# Designing a minibinder against an OsmC family protein

The target is an OsmC family protein from Calidifontibacillus erzurumensis.

Target sequence: MKFTFEGHHMIGKLDHGDLAISGDKREGFCPYELFVSSLVGCSGILLNKILNKKRLPFKKIELEAVVDNNEEKANQIKKVAIIAYIRTNQSISVEQAEKISRLVVKNCGMIQSVNNSIETSFSIKILE

Starting binder sequence: SRIMREARALKGQVDILRGQAQDVLAQPRTPATEAEISAAIQALDAIDIRLEQLKKQTSSQSEKRRIEAVKIEAEEALAPLLMA

Predicted structure:
Amino acid sequence: MKFTFEGHHMIGKLDHGDLAISGDKREGFCPYELFVSSLVGCSGILLNKILNKKRLPFKKIELEAVVDNNEEKANQIKKVAIIAYIRTNQSISVEQAEKISRLVVKNCGMIQSVNNSIETSFSIKILE
Amino acid sequence: SRIMREARALKGQVDILRGQAQDVLAQPRTPATEAEISAAIQALDAIDIRLEQLKKQTSSQSEKRRIEAVKIEAEEALAPLLMA
Repeated sequence: MKFTFEGHHMIGKLDHGDLAISGDKREGFCPYELFVSSLVGCSGILLNKILNKKRLPFKKIELEAVVDNNEEKANQIKKVAIIAYIRTNQSISVEQAEKISRLVVKNCGMIQSVNNSIETSFSIKILE
Repeated sequence: SRIMREARALKGQVDILRGQAQDVLAQPRTPATEAEISAAIQALDAIDIRLEQLKKQTSSQSEKRRIEAVKIEAEEALAPLLMA
């Protein structure tokens, strides 16, 4: 990967296209949101894989992240809580959802890369 | 008991599936091995569901603990198949 400054923002030459990066939200993606997005993307893709392999059909997966920062350490990320909302007609028990959540955390490369310095959690909410 | 007879039969199936999972995961990925992986996942999930039903049918704490031990073995066999 190659990154260059082009005036008011940085451009990353990524495989899927150019990524504009900036501390100004008008000029590109904030590094903070890119960092959090990598955790959500990795865990969400893994969740989708597990559900498909278990043949648990679903209408939709939506994820959100709640982030706590340490303002005393340059706004260091202290905690990332990822919540996955699965809209489905399947009967998925609380026990099954908790087992899947543990598998996601244990096998998510991005979570495992940061879990010694950032408190991470992944929870599943079954809708409908 | 009837509950523990069924739980022991399910443990035997978990033992067989764990061995089959180890063998198939050591092989190159082909349509045939993908089908074997998928079938093993479905079988282990069905066994876990049945073990949970059996655990709820007994009031014996000793029986609940033995059934839970089999559920843990099934979960351990299942994890590498899901990650494959």

Every structure and binding change described here comes from computation, not from experiment.

## Round 1: E75→H, M83→F

The starting design is the first reference. In its third helix, E75 rests against target K99 and forms a salt bridge with R102, while M83 nestles against target L46, I50 and N107, its backbone hydrogen-bonded to K49.

The pair is predicted to weaken binding greatly and is dropped. The variant has no reliable placement, so its contacts are unknown. Histidine gives up a negative charge, and a rigid ring may fit poorly where flexible methionine sat.

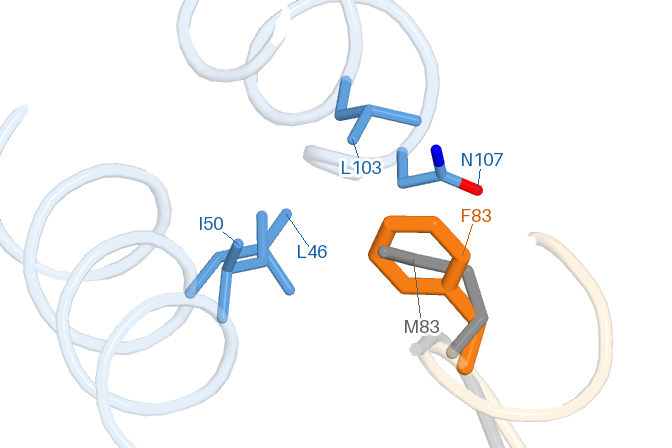
Binder M83→F near target L46, I50, L103 and N107, with the old side chain gray, the new one orange and target residues blue. These views use one predicted model apiece and draw its polar contacts as dashes; the text follows the consensus of the predictions, so the two can differ.

## Round 2: S38→L, Q42→E, L82→K

In helix 2, S38 hydrogen-bonds to target R55 and Q42 leans on the same arginine. L82, in helix 3, lies against target K54.

Predicted binding falls sharply, and the reference stays. No dependable complex emerges, but leucine cannot make serine's side-chain hydrogen bond, and the new lysine may be repelled by K54.

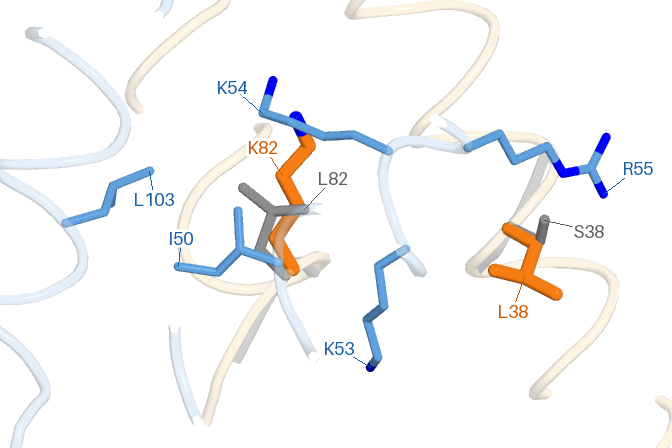
Binder L82→K and S38→L, overlaid on the reference pose, with target I50, K53, K54, R55 and L103.

## Round 3: S38→D, I41→Q, L81→D

S38 is the hydrogen-bond partner of target R55. I41, in helix 2, lies along target K53 and K54, and the backbone of L81, in helix 3, bonds to K53.

These substitutions are predicted to weaken binding severely and are discarded. The binder's position becomes uncertain. Lysine has a long hydrocarbon stem, so losing nonpolar cover may cost more than nearby acids return.

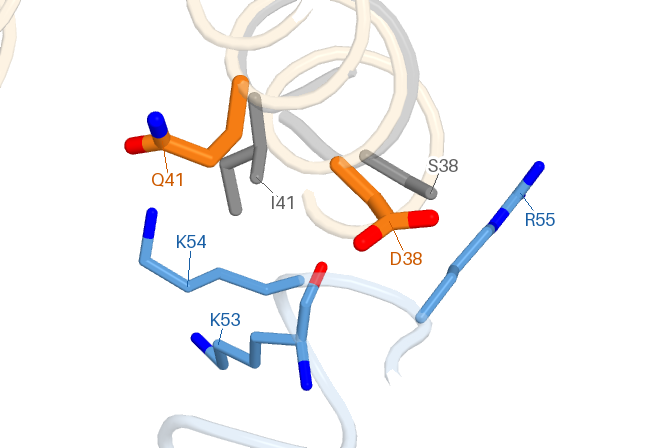
Binder I41→Q and S38→D, superimposed on the reference pose, beside target K53, K54 and R55.

## Round 4: D48→N, L81→I

D48, in helix 2, forms a salt bridge with target K99 but also sits near the like-charged E95. L81 bonds to target K53 through its backbone.

Conservative as they look, the changes bring a large predicted loss of binding and are not kept. Without a trustworthy pose, the cause is conjecture: asparagine forfeits the salt bridge, and beta-branched isoleucine may distort the helix end.

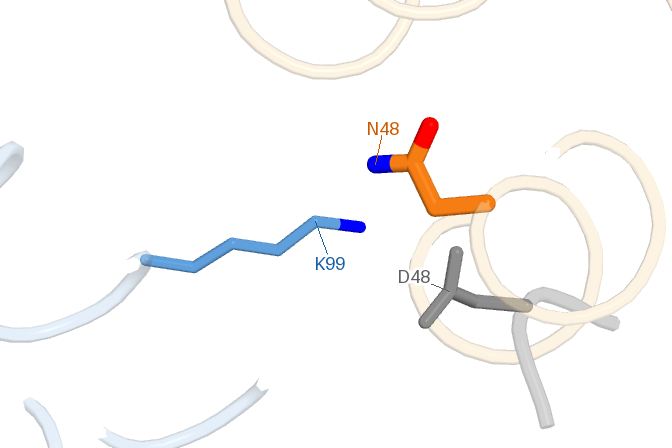
Binder D48→N beside target K99.

## Round 5: D45→V, E52→L, M83→Q

In helix 2, D45 pairs with target K54, and E52 lies close to the target's acidic E95. M83 contacts target L46, I50 and N107.

The variant is predicted to bind far more weakly, leaving the reference in place. Its docking is unresolved. Any relief of repulsion at position 52 is probably outweighed by a lost salt bridge and a polar amide facing nonpolar residues.

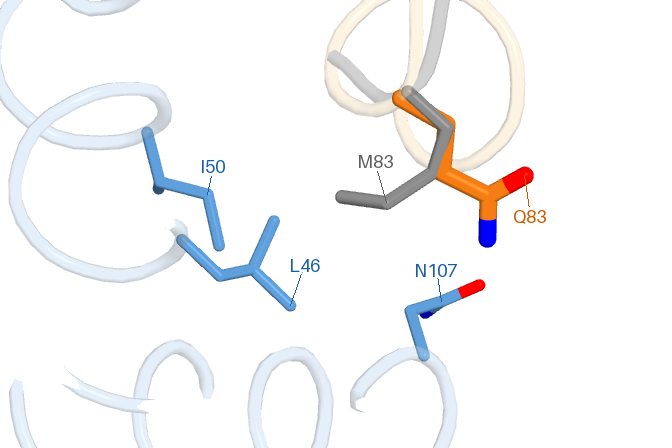
Binder M83→Q, laid over the reference pose, with target L46, I50 and N107.

## Round 6: D45→W, K71→H, L82→D

D45 and L82 both engage target K54, by charge and by packing respectively. K71, in helix 3, bridges to target E95 while lying near the positive K99.

Again the prediction is much weaker binding, and nothing carries forward. No clear binding mode remains. Altering both partners of K54 together is a plausible cause.

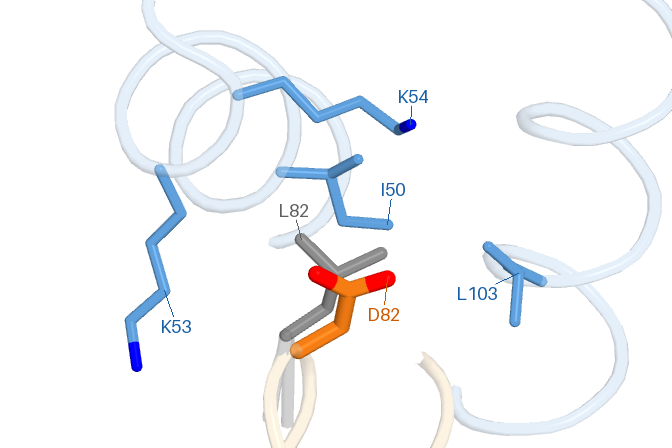
Binder L82→D, overlaid on the reference pose, among target I50, K53, K54 and L103.

## Round 7: L82→E, M83→L

These binder neighbors cover adjoining target surface: L82 meets K54, and M83 meets L46, I50 and N107.

Changing both is predicted to weaken binding greatly, so the originals stay. The complex is too uncertain to inspect. Glutamate may be a poor substitute for nonpolar packing even beside a lysine, or branched leucine may lack methionine's reach.

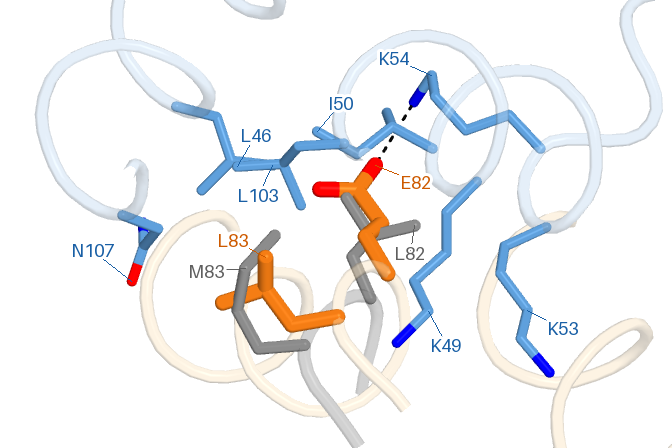
Binder M83→L and L82→E with target L46, K49, I50, K53, K54, L103 and N107.

## Round 8: D45→E, L82→K

D45 makes the salt bridge to target K54, and L82 rests against that lysine.

A steep drop in predicted binding rules the pair out, and no credible pose is found. Because position 45 keeps its charge, suspicion falls on the lysine shared with round 2, though glutamate's extra length could also matter.

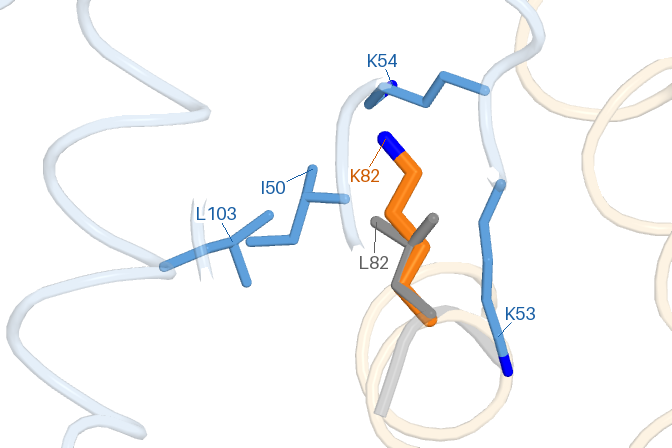
Binder L82→K, superimposed on the reference pose, near target I50, K53, K54 and L103.

## Round 9: I49→P, L81→Y, M83→Q

Binder I49, within helix 2, has no lasting target contact. L81 bonds through its backbone to target K53, and M83 sits against target L46, I50 and N107.

The set is predicted to weaken binding drastically and is rejected. The binder has no settled position. A mid-helix proline interrupts backbone hydrogen bonding and may damage the fold, on top of the loss of methionine.

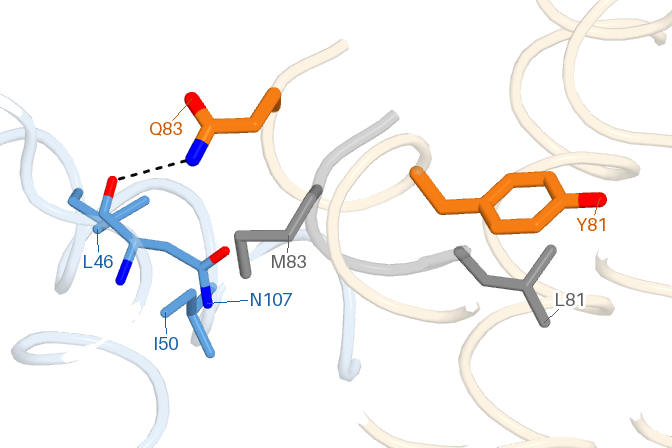
Binder M83→Q and L81→Y with target L46, I50 and N107.

## Round 10: I41→F, A84→K

I41 lies against target K53 and K54. A84, the binder's C-terminal residue, makes backbone hydrogen bonds to target K49 and K53.

Predicted binding weakens, though less than in earlier rounds, and the reference stands. The pose is again unreliable. Phenylalanine may be too bulky, and the added positive charge lands among target lysines.

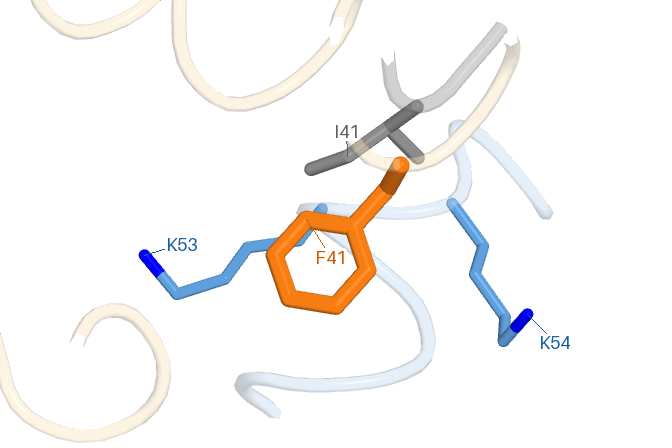
Binder I41→F beside target K53 and K54.

## Round 11: I41→M, D48→F

I41 covers target K53 and K54, while D48 pairs with target K99 near E95.

This combination is predicted to weaken binding considerably and is set aside. No new contacts can be trusted. As in round 4, the charge facing K99 disappears, although methionine may also fit less snugly than isoleucine.

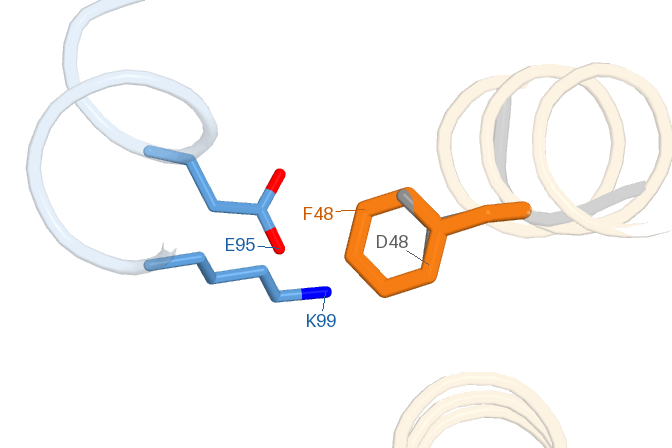
Binder D48→F, laid over the reference pose, with target E95 and K99.

## Round 12: Q61→P, A79→E

Q61, at the beginning of helix 3, makes no persistent target contact. A79, farther along, only grazes target L103.

The pair is predicted to strengthen binding greatly and becomes the new reference. E79 lies against target L103 and K106, forms a salt bridge with K106 and hydrogen-bonds to N107. Glutamate seems to fill space that alanine left empty while offering the right charge. P61 stays off the target. It might steady the helix start, where proline is well tolerated, but neither change is tested alone.

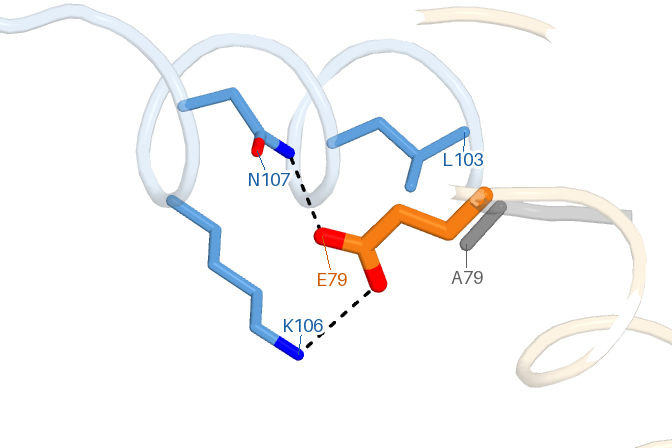
Binder A79→E with target L103, K106 and N107.

## Round 13: Q42→A, E79→D, M83→K

Q42 leans on target R55, E79 engages target L103, K106 and N107, and M83 covers target L46, I50 and N107.

Binding is predicted to be far weaker than the new reference's, so all three are dropped. The placement is doubtful. Alanine offers less surface, aspartate may fall short of K106, and lysine brings charge to a largely nonpolar patch.

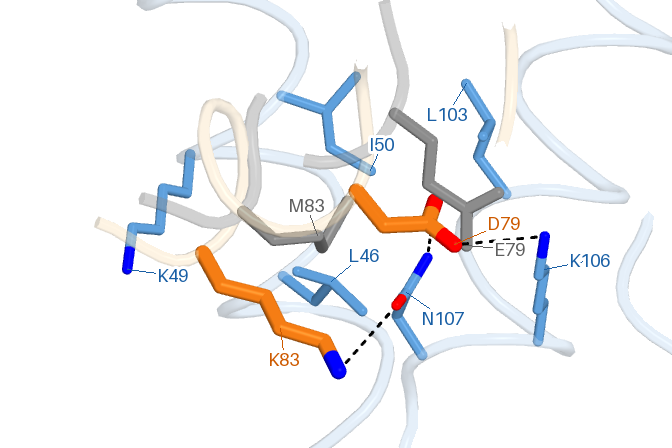
Binder M83→K and E79→D with target L46, K49, I50, L103, K106 and N107.

## Round 14: I41→Q, E79→D, L81→E

I41 rests on target K53 and K54, E79 bridges to target K106, and the L81 backbone bonds to K53.

The substitutions are predicted to weaken binding greatly and go no further. No convincing complex forms. Aspartate's shorter reach is again suspect, but so is replacing two nonpolar residues with polar ones.

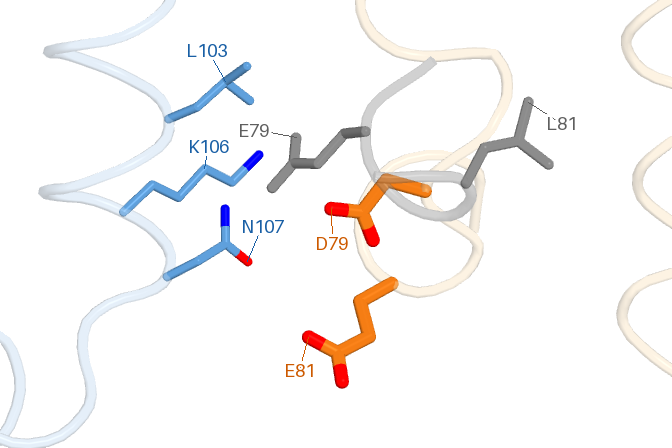
Binder E79→D and L81→E, overlaid on the reference pose, near target L103, K106 and N107.

## Round 15: Q42→Y, D48→Q, E75→D

Q42 contacts target R55, and D48 pairs with target K99. In the current reference, E75 only brushes target K99 and R102.

The result is a clear weakening of predicted binding, and the reference holds. Y42 makes only glancing contact with R55, as does Q48 with K99. D75 now rests against K99 and forms a salt bridge with it, which apparently cannot repay the losses along helix 2.

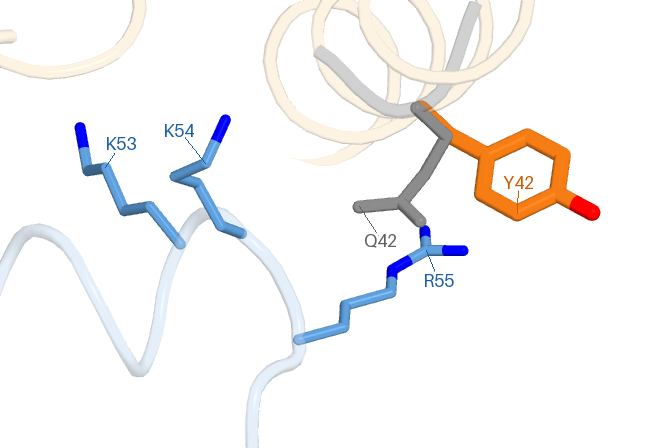
Binder Q42→Y beside target K53, K54 and R55.

## Round 16: D45→K, E79→W

Both binder acids form salt bridges, D45 with target K54 and E79 with target K106.

Replacing them is predicted to weaken binding severely, and both are retained. The pose cannot be trusted, but lysine would turn attraction into repulsion, and bulky tryptophan cannot pair by charge.

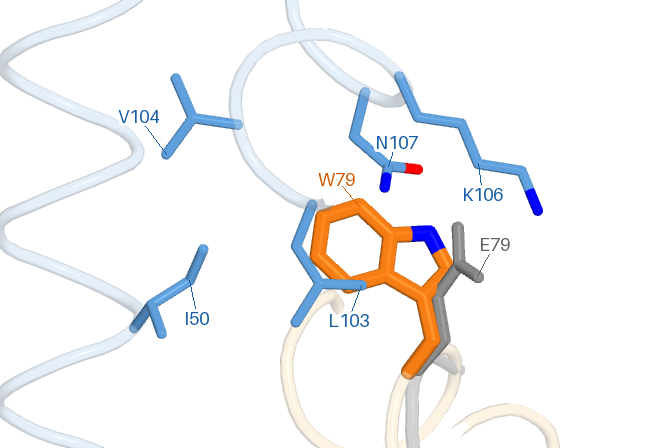
Binder E79→W, superimposed on the reference pose, with target I50, L103, V104, K106 and N107.

## Round 17: E52→L, E79→Q, L81→Y

E52 sits near the like-charged target E95, E79 engages target L103, K106 and N107, and L81 bonds through its backbone to target K53.

Predicted binding drops a long way, so the variant is discarded. L52 rests against E95. Q79 touches and hydrogen-bonds to K106 and N107, but lacks the salt bridge and the L103 contact. Y81 scarcely reaches K53, whose backbone bond passes to binder L82. Binder A84 loses its bond to target K49, while E75 gains a salt bridge to target R102. The charge at position 79 probably matters, though the rearranged tail may share the blame.

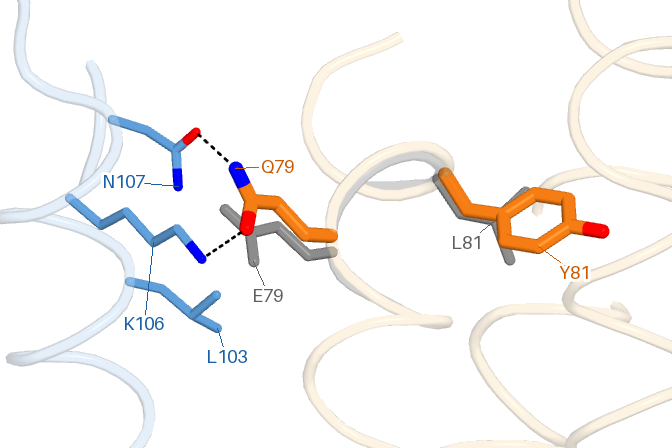
Binder E79→Q and L81→Y with target L103, K106 and N107.

## Round 18: K71→D, E75→R

K71 bridges to target E95 but lies near target K99, and E75 lightly touches target K99 and R102.

Reversing both charges leaves predicted binding about the same, and the reference is kept. D71 pairs with K99, while R75 lies against K99 and close to R102, both of its own charge. Binder D48 leaves E95, settles against K99 and hydrogen-bonds to target Q96, and D45 closes in on target K54. Gains and repulsions seem to cancel.

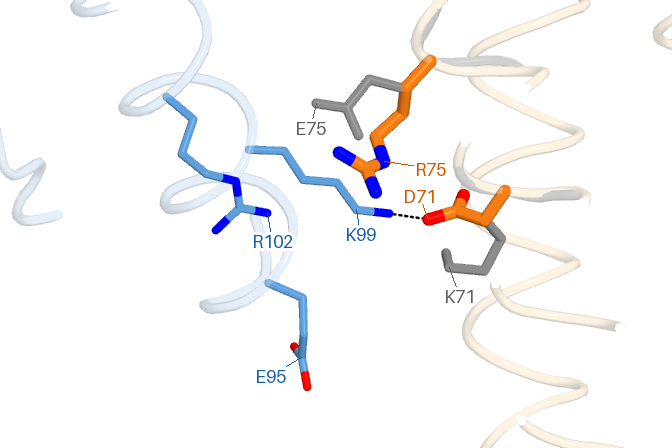
Binder E75→R and K71→D with target E95, K99 and R102.

## Round 19: P31→K, K71→L, A74→V

P31 in helix 2 and A74 in helix 3 have no lasting target contacts. K71 is attracted to target E95 but close to the like-charged K99.

Together they are predicted to strengthen binding, and this variant becomes the reference. K31 and V74 remain off the target, and L71 just grazes K99. Around them, binder E52 gains a salt bridge to K99, D48 moves against K99 and away from E95, and binder K56 takes over the pairing with E95. Removing the positive charge at 71 may let these neighbors find better partners, although the other two substitutions could contribute indirectly.

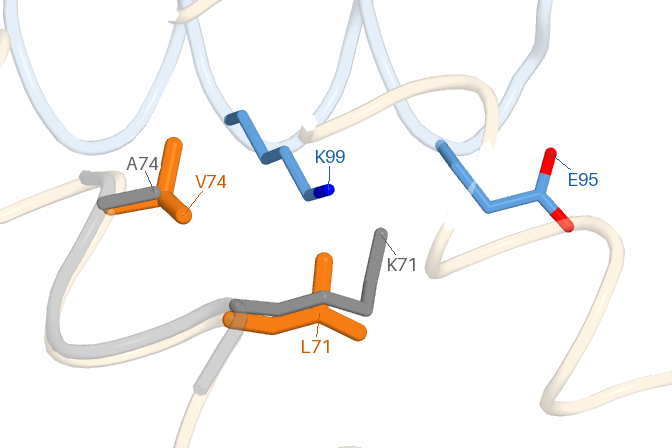
Binder K71→L and A74→V with target E95 and K99.

## The best design

The best design carries Q61→P and A79→E from round 12, plus P31→K, K71→L and A74→V from round 19. It is predicted to bind far more strongly than the starting design, with a confidently modelled interface.

Final binder sequence: SRIMREARALKGQVDILRGQAQDVLAQPRTKATEAEISAAIQALDAIDIRLEQLKKQTSSPSEKRRIEAVLIEVEEALEPLLMA

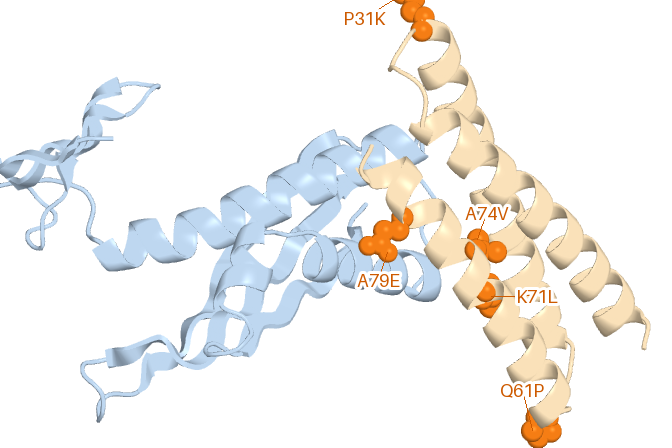
The whole final complex, with the target pale blue, the binder pale orange and side chains that differ from the start as orange spheres.

## What this target wants from a binder

The site is rich in lysine and arginine, and the predictions favor well-placed acids: binder D45 facing target K54, D48 and E52 facing K99, and E79 reaching K106 and N107. At position 79, glutamate's length and charge both appear useful. The target's acidic E95 can be met by binder K56. Positions 71 and 75 look more adaptable, with leucine and glutamate in the best design.

The predictions also favor nonpolar packing, with binder M83 on target L46 and I50, and I41 and L82 against the lysines around K54. Binder S38 and Q42 supply polar contact with target R55, and the backbone of residues 81, 83 and 84 holds target K49 and K53.

Predicted binding suffers in variants that put positive charge at 45 or 82 to 84, neutralize D48 or E79, replace I41 or residues 81 to 83, or place proline mid-helix. Since every round changes several residues, these are patterns across variants and not isolated effects.